# Minibinder variants against a 5-formyltetrahydrofolate cyclo-ligase

The binder covers a surface built largely from loops on the 5-formyltetrahydrofolate cyclo-ligase of Paracoccaceae. It includes a tryptophan, a proline-bearing loop, a run of glycines between two aromatic residues, and several basic side chains.

Target sequence: MAGEVAPDYFDPLAVDEAAARDAARWRKAERARLLAEREVLTNAQRADMDAAVAVHLDRVLKDRFGGAEGMVVAAYWPIRAEVDLRDWMARQASHGIRVALPVVTAPDAPLVFRPWSPDAPMRAGRWNIPEPATDQVLAPQIVLAPLVGWDRARFRMGYGGGFYDRTLASMTPRPYAIGIGLAAAGLRTIYPQPHDVALDLIVTEKGTA

Starting binder, 69 residues: GLTKEQYDALEEWILFGVIAYRRGAANKKEVREELLEYYTVEDAQMVLEDNKPYMTPEDYENMKEVLSL

Folding the sequences together gives this model.
């Protein structure tokens, strides 16, 4: 167990309306703060963190999945300040892992995952984020979810909590879900909602949690 | 009006627009087109105003301009 005690040891948050509004405002403020802190990292700091995360992911794939050869791993295309795993993705593809990338089809729709390789044709997707220029869909066994924040019970704080929570909840069998984030973005709690699903593992530049 | 799920999705969509504009991936016209494909100007303005305290003044003014056409 890489994190703190399970959620059943936390005093349940007050579920009345006032406490819920306070938690929602706190989450918005924390998301804004964490995004701002991430944006001020230097390119050298980002590169060191990217490399460290890649090393920890290699260890996870080796130790838990026997190297994951033949498995489908959904990564992500980094938005400017997210951990950049593109070199890692290329290495996994060369080691017999089927890499997939998420594609946003609509704001409230679940993500679909399309195969990617270093040589795959790419097109501009939503927000001009590059995506594979194919209509093929893969069902990942492992999903890397980018984090803005995370907590000791492995709940994810994203940009609004929509895409990965809905997508993971809809998938059968459920993939092994690994959150990718910064150690400094770890919080005691993100005040998870009843419908949120905890991730299976958090990986940061400092290791697993 | 918007359900909670639609409201949360629009917040995230606006944040993606902010990020895309700041990194030069989309100009203001493109950000507007992405937002209005799925949402009314009225709903987007409401959610933007709710989020003003959590944005830099520059990001807020840019998105206000996006929605003011």
């Amino acid at each position: 167990m890489a994190g703190e005690v399970a959620p059943d040891y936390f005093d349940p948050l007050a579920v009345d309306e006032a406490a819920a509004r306070d938690a929602a405002r706190w989450r918005k403020a924390e998301r804004a703060r964490l995004l701002a802190e991430r944006e001020v990292l230097t390119n050298a700091q980002r590169a060191d963190m990217d490399a460290a995360v890649a090393v920890h992911l290699d260890r996870v794939l080796k130790d838990r999945f026997g190297g994951a050869e033949g498995m489908v791993v959904a990564a992500y295309w980094p938005i400017r300040a997210e951990v950049d795993l593109r070199d890692w993705m290329a290495r996994q593809a060369s080691h017999g892992i089927r890499v997939a990338l998420p594609v946003v089809t609509a704001p409230d729709a679940p993500l679909v995952f399309r195969p990617w390789s270093p040589d795959a044709p790419m097109r501009a997707g939503r927000w001009n984020i590059p995506e594979p220029a194919t209509d093929q869909v893969l069902a990942p066994q492992i999903v890397l979810a980018p984090l803005v924040g995370w907590d000791r019970a492995r709940f994810r704080m994203g940009y609004g909590g929509g895409f990965y929570d809905r997508t993971l909840a809809s998938m059968t069998p459920r993939p092994y879900a690994i959150g990718i984030g910064l150690a400094a973005a770890g919080l005691r709690t993100i005040y998870p909602q009843p419908h949120d699903v905890a991730l299976d593992l958090i990986v940061t530049e400092k290791g697993t949690a | 009006g918007l359900t909670k799920e639609q409201y949360d999705a629009l917040e995230e969509w606006i944040l993606f627009g902010v990020i895309a504009y700041r990194r030069g991936a989309a100009n203001k016209k493109e950000v507007r087109e992405e937002l209005l494909e799925y949402y009314t100007v009225e709903d987007a303005q409401m959610v933007l105003e709710d989020n003003k305290p959590y944005m830099t003044p520059e990001d807020y003014e840019n998105m206000k301009e996006v929605l003011s056409l």

The binder's first helix lies against target Ile79, Trp127, Tyr159 and Phe163. Its second helix also meets Trp127, along with target Arg126 and the loop from Thr105 to Pro107. Every structure and binding effect described here is computed, not measured.

## 1. Phe16Leu

The Phe16Leu variant appears to have higher predicted affinity than the starting design. In the first helix, binder Phe16 touches target Ile79, Trp127, Tyr159 and Phe163, whereas leucine keeps only Trp127. Binder Glu12 gains a hydrogen bond to the target Gly162 backbone, and binder Glu34 loses one to the Trp127 backbone. The smaller side chain may let the helix settle better against the glycine loop. Leu16 is carried forward.

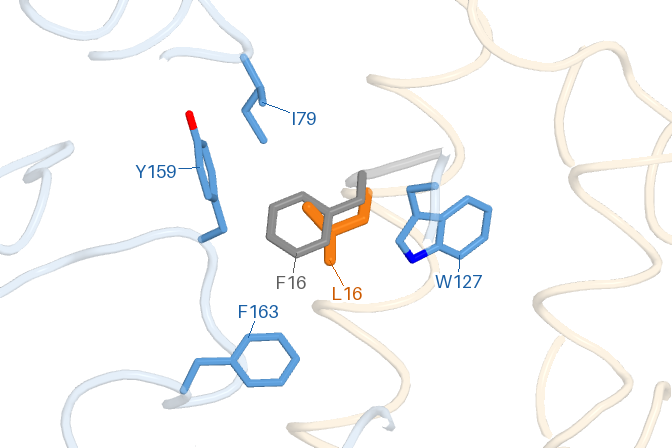
Phe16Leu, with the old side chain gray, the new one orange, and target Ile79, Trp127, Tyr159 and Phe163 blue. These views use one predicted model apiece and draw its polar contacts as dashes; only those that persist from model to model count as bonds in the text.

## 2. Leu35Phe and Tyr38Phe

For Leu35Phe with Tyr38Phe, the predicted outcome is essentially unchanged affinity. Both sit in the second helix, where either residue at 35 rests against target Trp127. Removing the hydroxyl at 38 costs hydrogen bonds to target Arg126 and the Thr105 backbone, but the ring still meets Ala106, Pro107 and Arg126. That packing may matter more than the bonds. The pair is not kept.

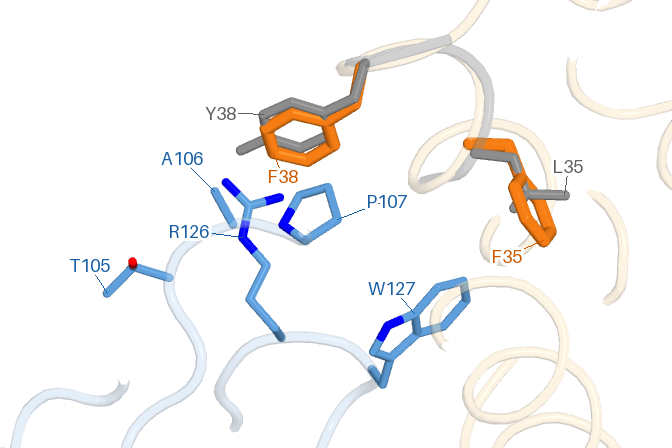
Leu35Phe and Tyr38Phe beside target Thr105, Ala106, Pro107, Arg126 and Trp127.

## 3. Asp8Ser and Leu15Met

Incorporating Asp8Ser and Leu15Met is predicted to boost affinity. The contacts of these first-helix positions do not explain why: residue 8 only grazes target Gly160 and Gly161 before and after, and methionine lies against target Tyr159 as leucine does. Neither mutation can be credited alone, and both join the best design so far.

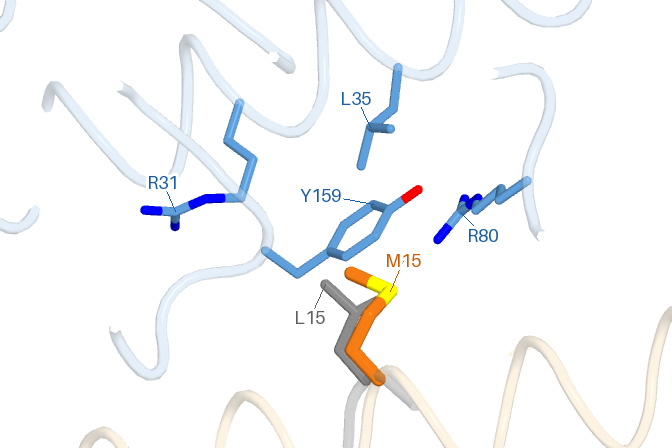
Leu15Met with target Arg31, Leu35, Arg80 and Tyr159.

## 4. Leu16Met and Tyr39Phe

The expected effect of Leu16Met with Tyr39Phe is weaker binding. Binder residue 16 still touches target Trp127, and loop residue 39 still touches target Pro107, so the contacts offer no explanation. Methionine's flexibility or the missing hydroxyl could be responsible. Leu16 and Tyr39 stay.

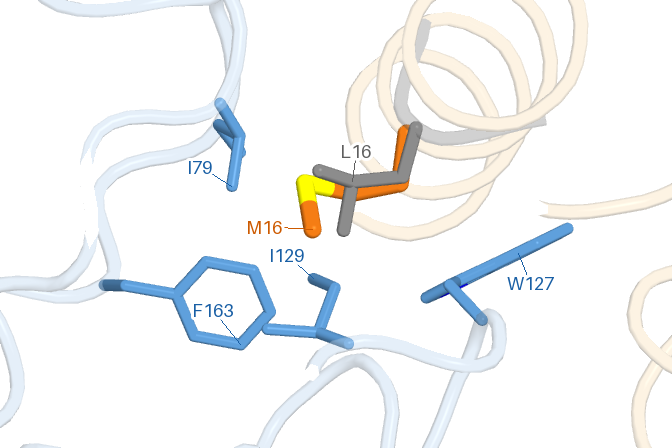
Leu16Met among target Ile79, Trp127, Ile129 and Phe163.

## 5. Val31Glu

Compared with the best design so far, the Val31Glu variant seems to have far lower predicted affinity. Valine in the second helix rests against target Trp127, while the glutamate cannot be placed reliably. A charge may be poorly tolerated in this nonpolar spot, though the structural cause is uncertain. Val31 stays.

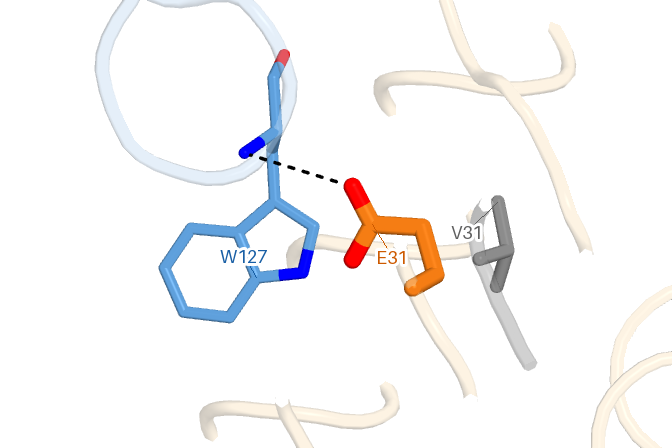
Val31Glu and target Trp127.

## 6. Ala26Leu and Tyr38Phe

Ala26Leu with Tyr38Phe gives a predicted gain of affinity. In the binder loop after the first helix, Ala26 hardly reaches target Asn128, but leucine lies against both Asn128 and Trp127. Binder Ala25 adds packing against Asn128, while binder Val31 loses touch with Trp127. Phe38 keeps the ring contacts of tyrosine and gives up its hydrogen bond to target Arg126.

Since the pair containing Tyr38Phe in design 2 is neutral, extra nonpolar cover from Leu26 is a plausible cause, although no variant isolates it. Both mutations are carried forward.

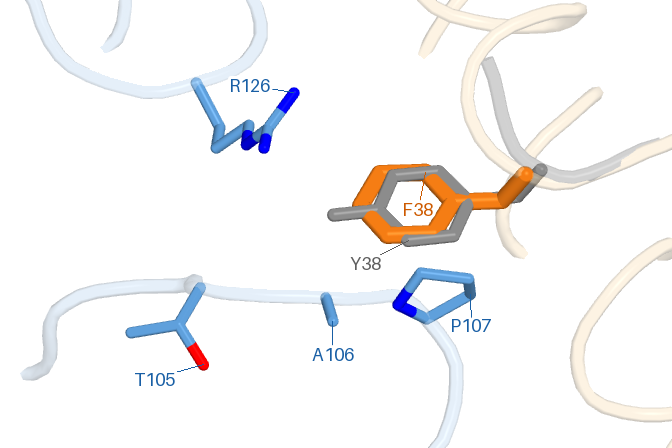
Tyr38Phe beside target Thr105, Ala106, Pro107 and Arg126.

## 7. Glu11Ile and Glu34Asp

Introducing Glu11Ile and Glu34Asp is predicted to reduce affinity sharply. Two salt bridges disappear: binder Glu11 to target Lys28, and binder Glu34 to target Arg126. Isoleucine only brushes target Lys28 and Tyr159. Aspartate keeps the charge but is shorter, staying against target Trp127 and hydrogen bonding to its backbone.

Binder Met15 also loses target Tyr159. A new hydrogen bond from binder Asn51 to Lys28 apparently cannot offset these losses. Neither mutation is kept.

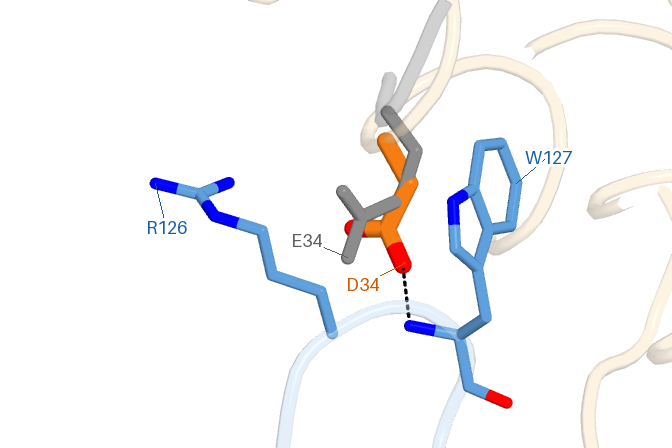
Glu34Asp with target Arg126 and Trp127.

## 8. Ile19Glu

The modelled effect of Ile19Glu is that binding stays about as strong. Isoleucine in the first helix touches target Ile79, Arg80 and Tyr159. Glutamate keeps the first two and hydrogen bonds to the Arg80 backbone, while binder Arg23 gains a bond to the target Trp127 backbone. The polar gains may balance the lost packing. Ile19 stays.

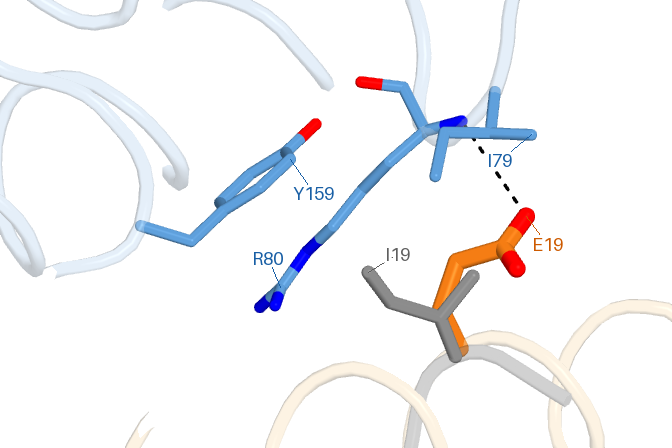
Ile19Glu with target Ile79, Arg80 and Tyr159.

## 9. Ser8Glu and Arg22Lys

The variant with Ser8Glu and Arg22Lys appears to roughly match the best design so far in predicted affinity. Residue 8 still only skims target Gly160 and Gly161. Further along the first helix, lysine loses the salt bridge that Arg22 makes with target Glu39, and remains near the similarly charged target Arg80. That bridge may contribute little. Neither mutation is kept.

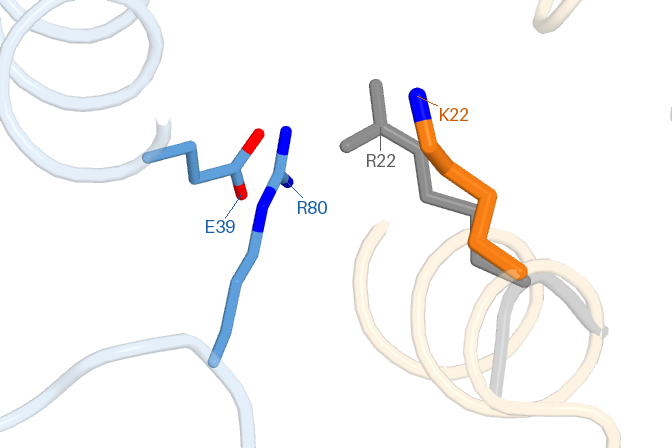
Arg22Lys with target Glu39 and Arg80.

## 10. Tyr7Arg and Glu12Lys

For Tyr7Arg with Glu12Lys, the predicted outcome is a loss of affinity. In the first helix, Tyr7 scarcely touches target Lys28, and arginine finds no lasting partner. Binder Glu12 hydrogen bonds to the backbone of target Gly161 and Gly162. Lysine lies along target Tyr159, Gly160 and Gly161, but loses both bonds and the contact with Phe163.

A carboxylate can accept hydrogen bonds from backbone amides and lysine's charged amine cannot, which may explain the decline. The pair is dropped.

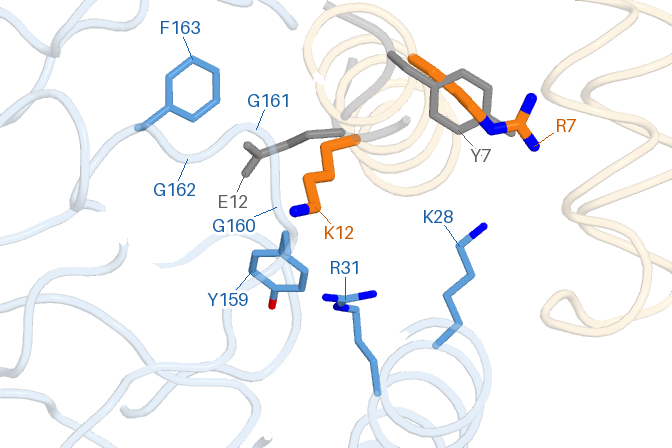
Tyr7Arg and Glu12Lys with target Lys28, Arg31 and the loop from Tyr159 to Phe163.

## 11. Trp13Phe and Glu34Tyr

Incorporating Trp13Phe and Glu34Tyr is expected to reduce affinity greatly. From the first helix, Trp13 spans target Val104, Ala106, Pro107, Arg126, Trp127 and Phe163, and the smaller ring loses Ala106 and Arg126. Tyr34 touches target Arg126 and Trp127 and bonds to the Gly125 backbone, but cannot form the salt bridge.

Binder Ser8 and Ala9 gain packing, while binder Glu12 loses its bond to target Gly162 and binder Ile19 loses target Ile79 and Tyr159. This suggests that the first helix shifts. Neither mutation is kept.

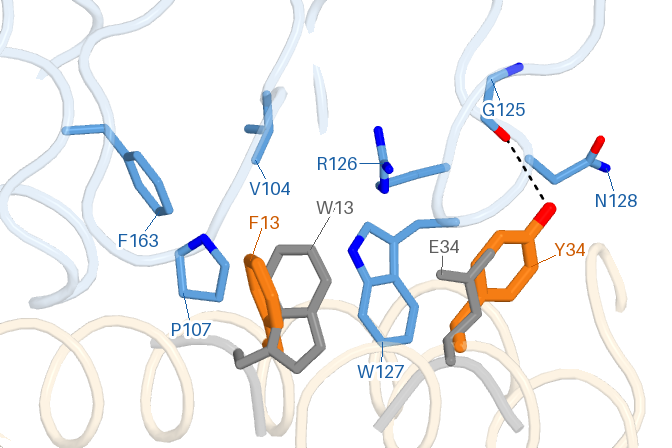
Trp13Phe and Glu34Tyr with target Val104, Pro107, Gly125, Arg126, Trp127 and Phe163.

## 12. Trp13Gln and Tyr54Trp

The computed effect of Trp13Gln with Tyr54Trp is that binding gets weaker. Glutamine hydrogen bonds to target Arg126 and Trp127, but its packing shrinks to Pro107 and Trp127. Either ring at binder loop position 54 rests on target Lys28 and Ala29.

Binder Met15, Val31 and Glu34 pick up contacts, and Glu12 again loses its bond to target Gly162. The gains probably cannot replace the broad indole surface at 13. The pair is dropped.

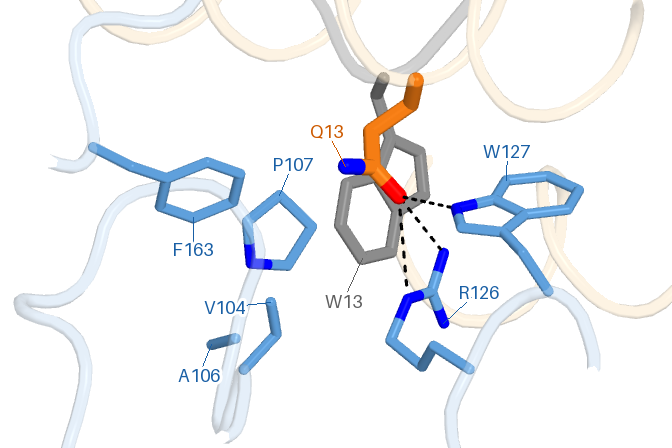
Trp13Gln among target Val104, Ala106, Pro107, Arg126, Trp127 and Phe163.

## 13. Leu16Ile and Phe38Trp

With Leu16Ile and Phe38Trp, predicted affinity appears far lower than in the best design so far. Isoleucine still meets target Trp127. Trp38 keeps target Ala106 and Pro107 and reaches Val104 and Thr105, but leaves Arg126.

Despite some new contacts elsewhere, binder Trp13 loses Ala106 and Pro107, and binder Glu12 loses its bond to target Gly162. The larger ring may crowd Trp13, although isoleucine's branching near the helix backbone could also contribute. Neither mutation is kept.

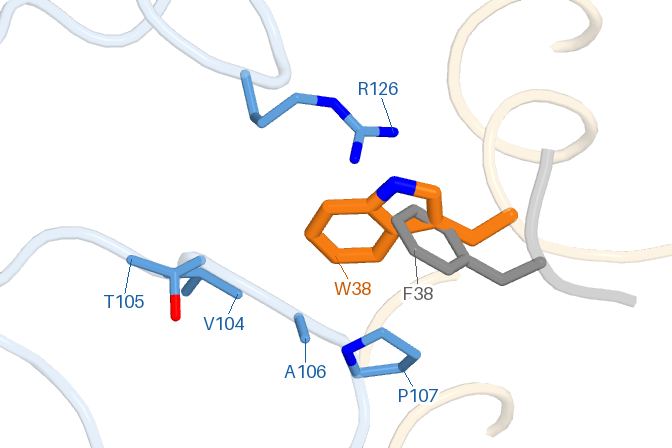
Phe38Trp with target Val104, Thr105, Ala106, Pro107 and Arg126.

## 14. Arg23Glu

For Arg23Glu, the prediction is no appreciable change in affinity. This first-helix position exchanges packing against target Ile79 for a hydrogen bond to the Arg80 backbone, and binder Glu34 adds packing against target Arg126. The position seems to accept either charge. Arg23 stays.

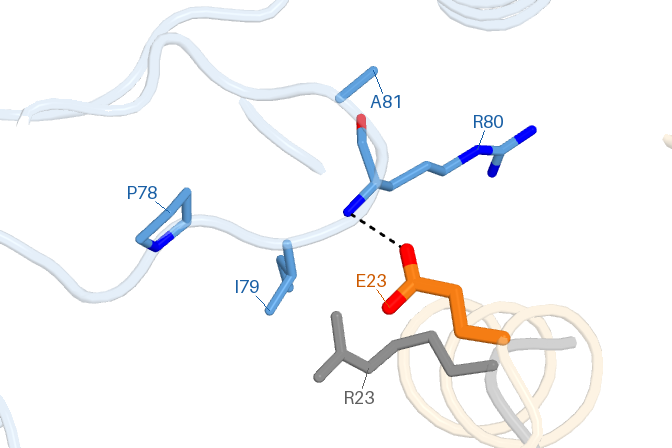
Arg23Glu beside target Pro78, Ile79, Arg80 and Ala81.

## 15. Arg22Lys and Lys64Glu

Introducing Arg22Lys and Lys64Glu is predicted to leave affinity about the same. Binder residue 22 again loses its salt bridge to target Glu39 and stays near target Arg80. Residue 64, in the fourth helix, makes no persistent target contact with either charge. As in design 9, the bridge looks dispensable. Neither mutation is kept.

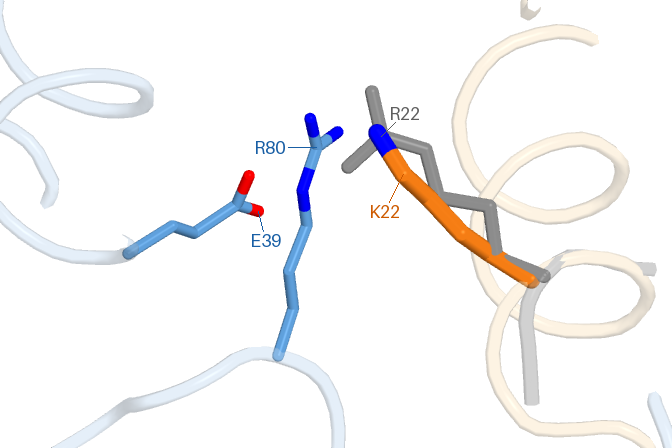
Arg22Lys near target Glu39 and Arg80.

## What the target wants from a binder

Design 6 ranks best overall, with predicted binding far better than the start and a confidently modelled interface. It carries Asp8Ser, Leu15Met, Phe16Leu, Ala26Leu and Tyr38Phe.

Final sequence: GLTKEQYSALEEWIMLGVIAYRRGALNKKEVREELLEFYTVEDAQMVLEDNKPYMTPEDYENMKEVLSL

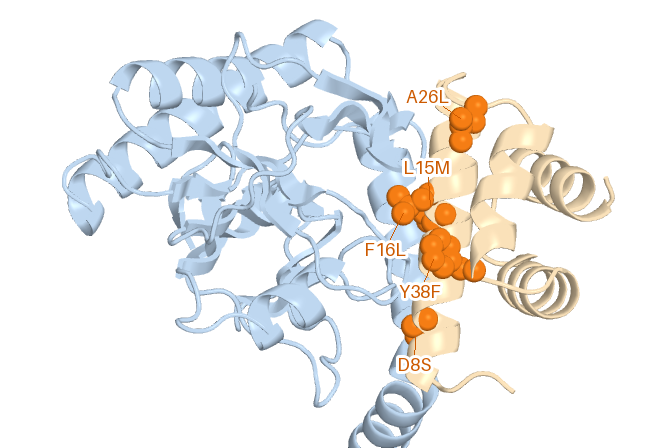
The final complex, with the target pale blue, the binder pale orange and side chains that differ from the start as orange spheres.

The predictions favor nonpolar cover around target Trp127: tryptophan at binder position 13, leucine rather than phenylalanine at 16, and probably leucine at 26. Position 38 suits a phenylalanine-sized ring against target Pro107, and the best design places methionine at 15 against target Tyr159.

They also favor glutamates at binder positions 11, 12 and 34, facing target Lys28, the glycine loop backbone and Arg126, respectively. Binder positions 19, 22, 23 and 64 appear more tolerant. Much of this evidence comes from paired mutations, so individual contributions remain inferences.

The changes to avoid, according to these predictions, are glutamate at 31, a smaller side chain at 13, tryptophan at 38 together with isoleucine at 16, and replacements that break the polar contacts of the three glutamates.